# Substitutions in a minibinder against the Arabidopsis VPS28 C-terminal domain

The target is the C-terminal domain of vacuolar protein sorting-associated protein 28 homolog 2 (VPS28) from Arabidopsis thaliana.

Target sequence: SNSASIVAECVQNFITSMDSLKLNMVAVDQVYPLLSDLSASLNKLSILPPDFEGKTKMKEWLSRLSKMGAADELTEQQSRQLHFDLESSYNSFMAAL

Starting minibinder sequence: PRPLTPAERRAYRRRVARLERQADAALAEAVRRHPGRRDDLRRLRRRIAGYVRVYNFALAEDRVEEIERAYAQAQGNLDLIQKIAAQ

Predicted structure:
């Protein structure tokens, strides 16, 4: 079974994404890969429902970021919202385990 | 890898439970001494909770190397909380 390694990947991707935002890494080309890795890891974890909040939220952010220029930066409001969404999704992820 | 014995499973469960109690106590002390660091300290505690989840999944799958790696990651974050509490 590979569930433990996939859960570890998800946890690490959540932590890396939240930590990067706290360090003010807010350029699209810095943020997009973090959320892409997180989204991909969540999609690998079969014990999560397909409508798990975190999958939906990260897909919405990826769509929004894909419409921005690579060197564009999240506004302060966008950064705060993304951080909130990551923390909320992380809490929901922990509850779903 | 060989299946863990029931005694080994109980020992692993007790160890991570102790770590979580230590984390809660260290968080409370660190926040009391450094209330302006509360959000940063809570972030570290959430990291510990995440690595404990990884630990428990690895334990359910008898994956000792992953158990130990997750424990070390949780312990590293606990060390940071304890360092702040001691300042």
């Amino acid at each position: 079974s590979n569930s433990a390694s996939i859960v570890a990947e998800c946890v690490q991707n959540f932590i890396t994404s939240m930590d990067s935002l706290k360090l003010n890494m807010v350029a699209v080309d810095q943020v997009y890969p973090l959320l892409s890795d997180l989204s991909a890891s969540l999609n690998k974890l079969s014990i999560l429902p397909p409508d798990f909040e975190g999958k939906t939220k990260m897909k919405e952010w990826l769509s929004r970021l894909s419409k921005m220029g690579a060197a564009d930066e999240l506004t302060e409001q966008q950064s705060r919202q993304l951080h909130f969404d990551l923390e909320s999704s992380y809490n929901s992820f922990m509850a779903a385990l | 890898p060989r299946p863990l014995t029931p005694a080994e499973r109980r020992a692993y469960r007790r160890r991570v439970a102790r770590l979580e109690r230590q984390a809660d106590a260290a968080l409370a002390e660190a926040v009391r001494r450094h209330p302006g660091r509360r959000d940063d300290l809570r972030r570290l505690r959430r990291r510990i909770a995440g690595y404990v989840r990884v630990y428990n999944f690895a334990l359910a799958e008898d994956r000792v190397e992953e158990i130990e790696r997750a424990y070390a990651q949780a312990q590293g974050n606990l060390d940071l909380i304890q360092k702040i509490a001691a300042q």

Every structure and binding outcome described here is a computational prediction rather than a measurement.

## E61S

Replacing glutamate with serine at position 61, in the binder's second helix, leaves computed binding about the same. Neither this mutant nor the starting design can be placed reliably on the target, so there are no contacts to compare. The starting design remains the parent, the best design so far, on which the next mutant is built.

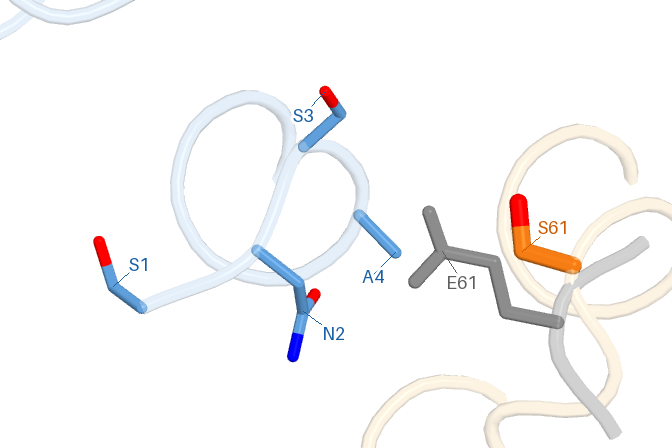
E61S near target S1, N2, S3 and A4, with the old side chain in gray, the new one in orange and target residues in blue. The close-ups each come from a single predicted structure, whose polar contacts are dashed; the text follows the consensus of the predictions, so the two can differ.

## Y51S/E61M

The helix 2 pair Y51S/E61M is predicted to weaken binding. It trades an aromatic ring for a small polar group and an acid for a flexible nonpolar chain. With the binding mode still uncertain, contacts cannot explain the loss, and neither substitution is kept.

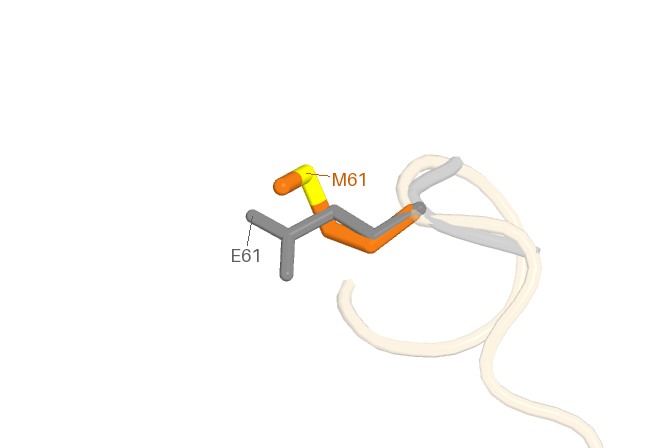
E61M, with the parent overlaid on the mutant's pose and no target residue near enough to draw.

## R46F

With R46F, also in helix 2, computed binding is essentially unchanged. An aromatic ring in place of the charged side chain still leaves the binder without a well-defined position, and the parent stays.

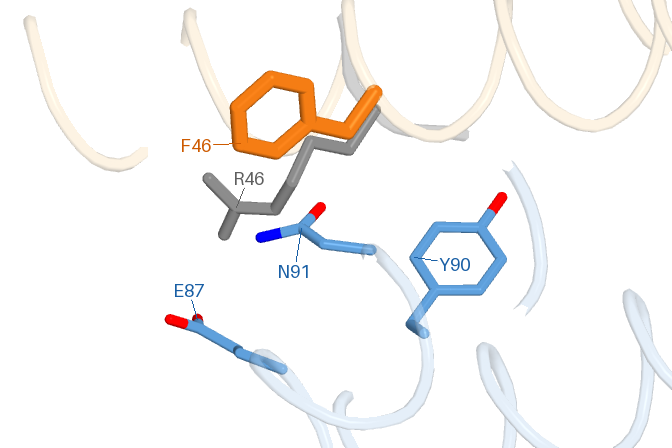
R46F beside target E87, Y90 and N91.

## R47K

R47K is predicted to strengthen binding greatly. The binder now docks in a defined way through helix 2, with K47 lying against target I15 and forming a salt bridge to target D19. Lysine plausibly suits this spot by offering a hydrocarbon stem to the isoleucine and a positive tip to the aspartate, although the contacts do not reveal why arginine serves less well. This mutant becomes the parent.

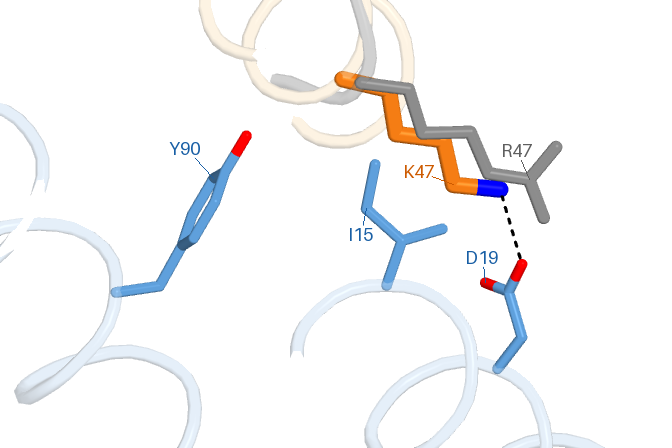
R47K with target I15, D19 and Y90.

## Y51F/V54K

Computed binding drops sharply with Y51F/V54K. In the parent, binder Y51 rests on target V11 and I15 and hydrogen-bonds to Q12, while binder V54 sits among target V7, A8 and V11. The mutant has no dependable placement and is discarded. Removing the hydroxyl, bringing a charge into a nonpolar patch, or both could be responsible.

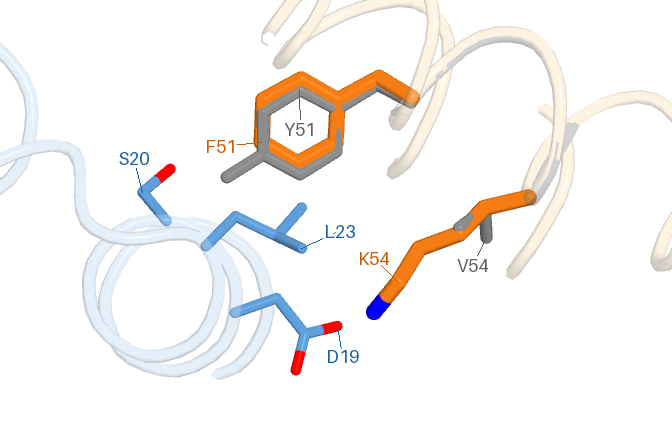
Y51F/V54K with target D19, S20 and L23, the parent superimposed on the mutant's pose.

## V54I/E66S

V54I/E66S, spanning helices 2 and 3, is predicted to weaken binding severely, and the docking again becomes uncertain. Isoleucine may crowd the space that binder V54 fills against target V7, A8 and V11, while serine may be too short to reach target S5 as binder E66 does. This mutant cannot separate the two effects and is not retained.

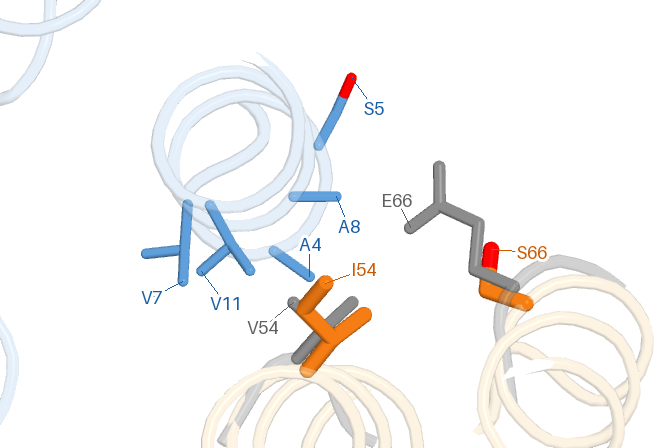
V54I/E66S alongside target A4, S5, V7, A8 and V11.

## F57L

F57L, in helix 2, sends computed binding far down. Binder F57 spans target A4, V7, I47 and L97, whereas leucine reaches only A4 and V7. Binder R53 also loses its hold on target M94, and binder V54 parts from target V11. In this parent, the ring appears to help seat the surrounding helix, and phenylalanine stays.

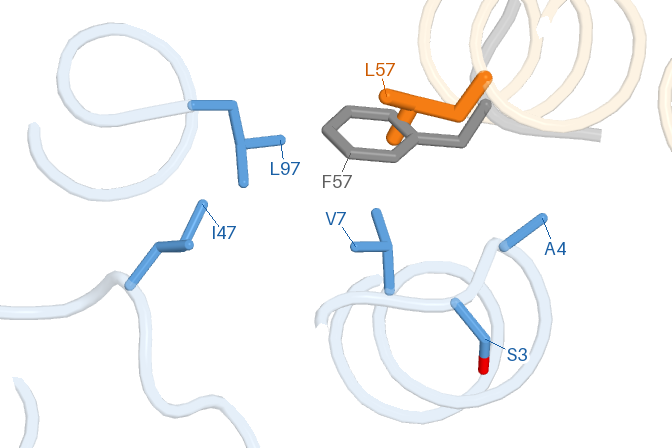
F57L among target S3, A4, V7, I47 and L97.

## G50V

A large fall in computed binding follows G50V in helix 2. Valine touches target V11 and Y90, but the glycine's backbone hydrogen bond to Y90 disappears. Binder R46 loses its links to target E87 and Y90, and binder K47 leaves target I15, although binder R63 gains contacts with target N2 and A4. The branched side chain probably props apart helices that glycine lets approach closely. The substitution is dropped.

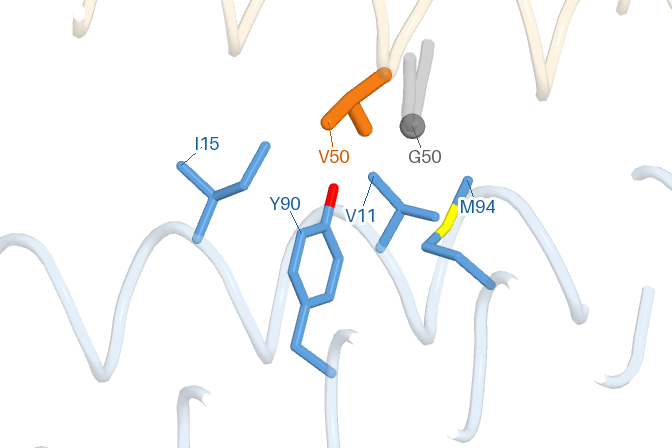
G50V facing target V11, I15, Y90 and M94.

## E66S

On its own, E66S is predicted to weaken binding greatly and is set aside. Binder E66 leans on target S5, while serine finds no lasting partner. Binder E61 shifts from target A4 to the backbone of S3, and binder Q73 loses its hydrogen bond to target Q12. The glutamate may therefore help position helix 3. Its removal could also account for the V54I/E66S result, leaving the effect of V54I unknown.

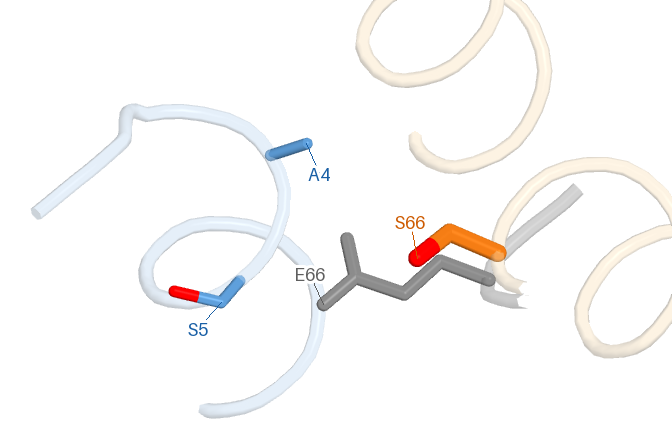
E66S next to target A4 and S5.

## Y51F/F57I

Computed binding goes down steeply with Y51F/F57I, so the parent is unchanged. Binder F51 keeps target V11 but lacks the tyrosine's contact with I15 and hydrogen bond to Q12. Binder I57 keeps target A4 and V7 but misses I47 and L97, and binder V54 slips from target V11 toward A4. Either substitution could contribute to what looks like a poorer seating of helix 2.

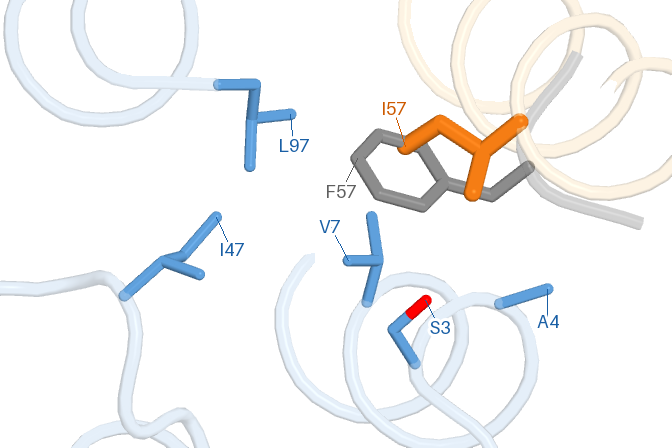
F57I with target S3, A4, V7, I47 and L97.

## A58Y/E61Y

Two tyrosines near the end of helix 2, A58Y/E61Y, are predicted to weaken binding substantially. In the parent, binder A58 only grazes target A4, while binder E61 rests on A4 and hydrogen-bonds to its backbone. The rings may be too bulky for this region, but the mutant's position is too uncertain to confirm that. Neither is carried forward.

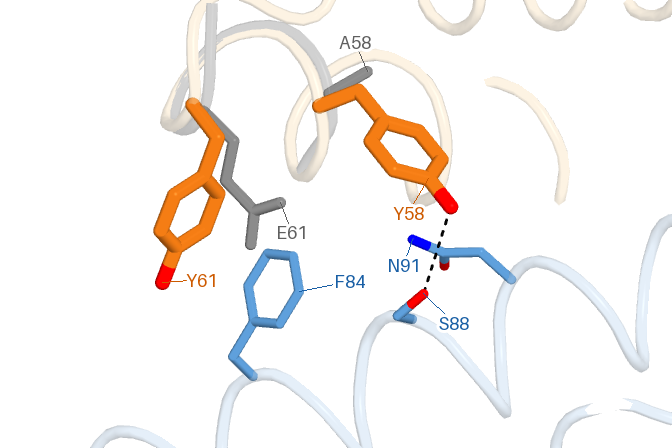
A58Y/E61Y with target F84, S88 and N91, the parent overlaid on the mutant's pose.

## F57W/R63S

F57W/R63S lowers computed binding by a wide margin and is not kept. Tryptophan preserves the phenylalanine's contacts with target A4, V7, I47 and L97 and adds S1 and N2. In the binder loop after helix 2, R63S removes only a glancing contact with target A4. These changes do not explain so large a loss.

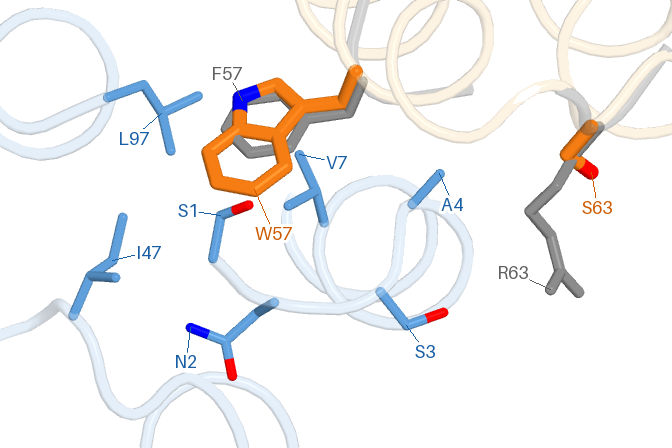
F57W/R63S amid target S1, N2, S3, A4, V7, I47 and L97.

## R43W/R46L

Computed binding goes up sharply with R43W/R46L in helix 2. Binder R43 offers only a salt bridge to target D19, whereas tryptophan hydrogen-bonds to D19 and covers target I15, M18, K22 and Y90. Binder L46 gives up the salt bridge to target E87 but retains the backbone hydrogen bond to Y90, and binder E61 gains a hydrogen bond to the backbone of target S3.

The indole, with its broad nonpolar face and hydrogen-bond donor, seems well matched to this patch, though neither substitution is tested alone. Both join K47 in the new parent.

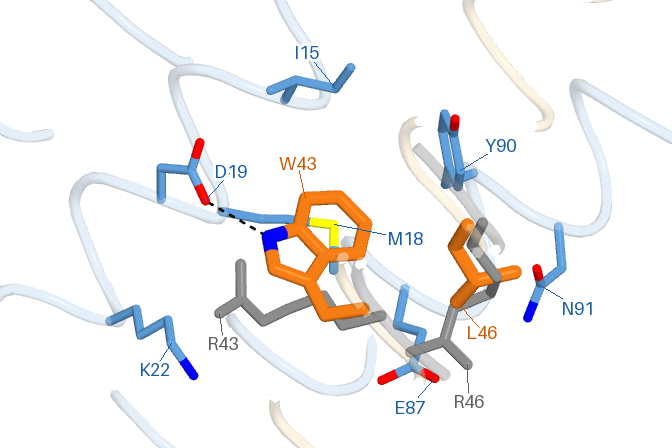
R43W/R46L against target I15, M18, D19, K22, E87, Y90 and N91.

## A49L

A49L, in helix 2, makes little difference to computed binding. Leucine lies more fully against target M94 than alanine does, but binder R53 loses its hydrogen bond to the backbone of that methionine. The gain and loss may cancel, and alanine is retained.

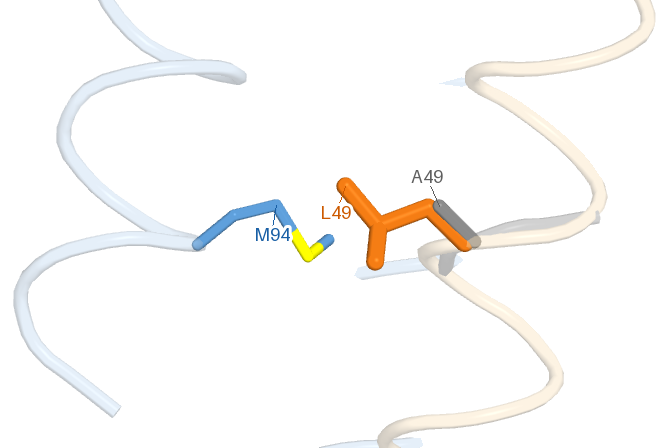
A49L beside target M94.

## F57I/R63T

Computed binding holds roughly steady with F57I/R63T. Isoleucine again misses target I47 and L97, and threonine trades the arginine's hydrogen bond to the backbone of target S1 for faint contact with N2 and A4. Binder E66 gains contacts with target N2 and A4, which may compensate. Alternatively, a parent carrying W43 and L46 may depend less on the ring at position 57. The pair is not adopted.

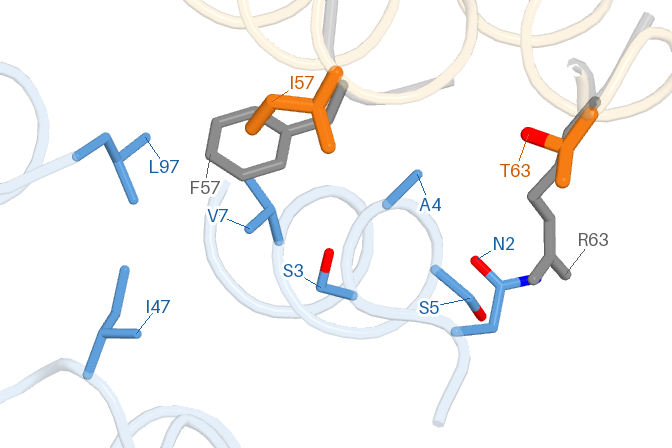
F57I/R63T with target N2, S3, A4, S5, V7, I47 and L97.

## R53L

R53L, in helix 2, is predicted to strengthen binding slightly. Leucine forfeits the arginine's hydrogen bond to the backbone of target M94, but stays against M94 and L97 and also reaches target V7 and F93. A nonpolar side chain likely suits this hydrophobic cluster better, with the lost bond perhaps limiting the gain. This mutant becomes the parent.

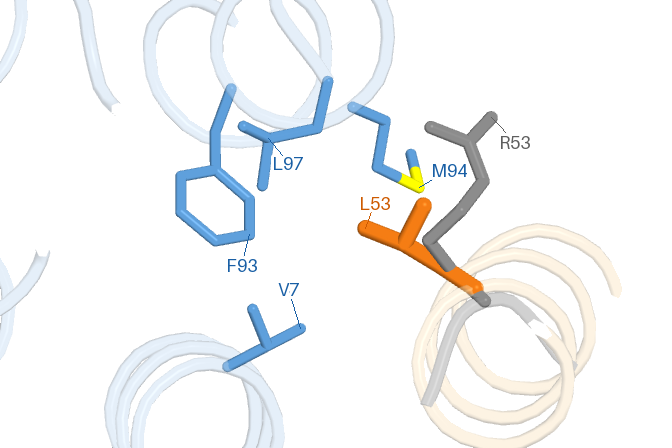
R53L among target V7, F93, M94 and L97.

## L46R/R63D

L46R/R63D has no appreciable effect on computed binding, and the parent stands. The restored binder R46 forms a salt bridge to target E87 and a hydrogen bond to N91, keeping the backbone bond to Y90. Binder D63 has no persistent partner, and the hydrogen bonds from binder positions 61 and 63 to target S1 vanish. The effects may offset each other, or both side chains may matter little.

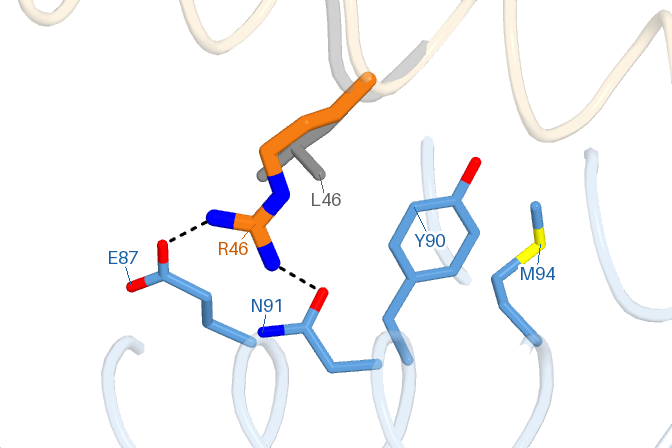
L46R near target E87, Y90, N91 and M94.

## R63S

R63S alone leaves computed binding about where it is. The hydrogen bond to the backbone of target S1 is lost, and binder E61 moves from target S1 toward N2 and S3. Contacts with the very end of the target chain thus seem to contribute little in this parent, which keeps its arginine.

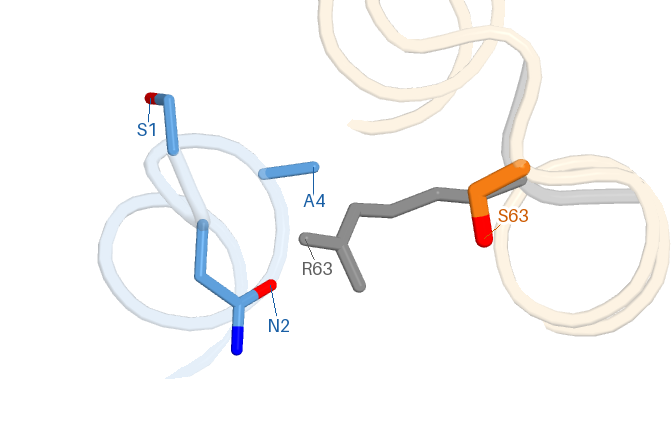
R63S with target S1, N2 and A4.

## F57N

F57N is predicted neither to strengthen nor to weaken binding noticeably. Asparagine touches target A4 and V7 but not I47 or L97. Binder Y51 and V54 lose contact with target V11 and V7, respectively, while binder R42 gains a salt bridge to target E87. As with F57I/R63T, a better hold elsewhere may make the ring dispensable. The substitution is not carried forward.

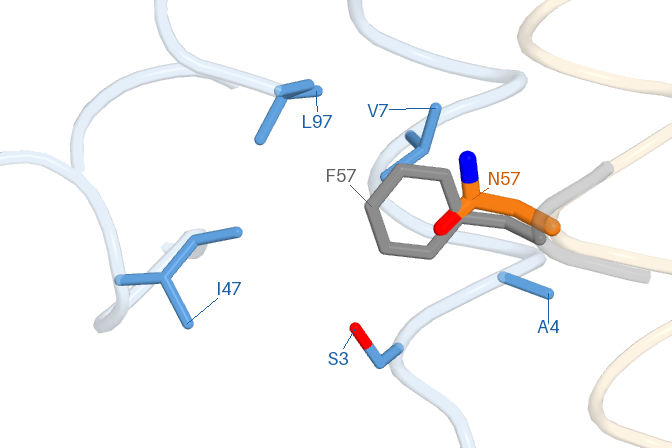
F57N facing target S3, A4, V7, I47 and L97.

## R43W/R46L/R47K/R53L

The best design overall carries R43W/R46L/R47K/R53L. Its interface is confidently modelled, and its computed binding is far above that of the starting design.

Final sequence: PRPLTPAERRAYRRRVARLERQADAALAEAVRRHPGRRDDLRWLRLKIAGYVLVYNFALAEDRVEEIERAYAQAQGNLDLIQKIAAQ

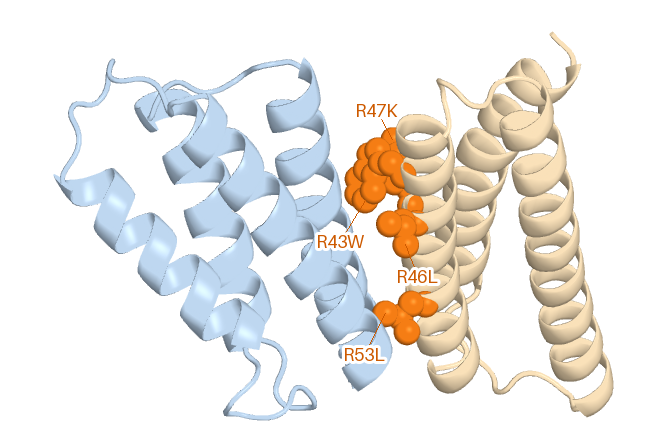
The whole final complex, with the target in pale blue, the binder in pale orange and the R43W/R46L/R47K/R53L side chains as orange spheres.

For this target, the predictions favor a binder helix with a largely nonpolar face and polar partners along its edges. The large gains come around target I15 and D19: lysine at binder position 47, and tryptophan at 43 introduced together with leucine at 46. K47 and W43 each combine nonpolar packing with a polar bond to target D19, while binder D40 pairs with target K22. Position 46 appears permissive, since its backbone bond to target Y90 persists with leucine or arginine.

In the middle of the helix, the favored binder residues are glycine at 50 for a close approach to target Y90, tyrosine at 51 for target V11, Q12 and I15, and valine at 54 for target V7, A8 and V11. Leucine at binder position 53 adds a little against target V7, F93, M94 and L97. Phenylalanine at 57 reaches target I47 and L97 and is the safest choice, although smaller residues are tolerated in designs carrying W43 and L46. In those designs, loop position 63 also accepts varied side chains.

The predictions argue against valine at binder position 50 and against shortening binder E66 to serine. Less certainly, because the evidence comes from paired substitutions, they also disfavor replacing binder Y51, placing a charge at 54, and introducing bulky rings at 58 and 61 together.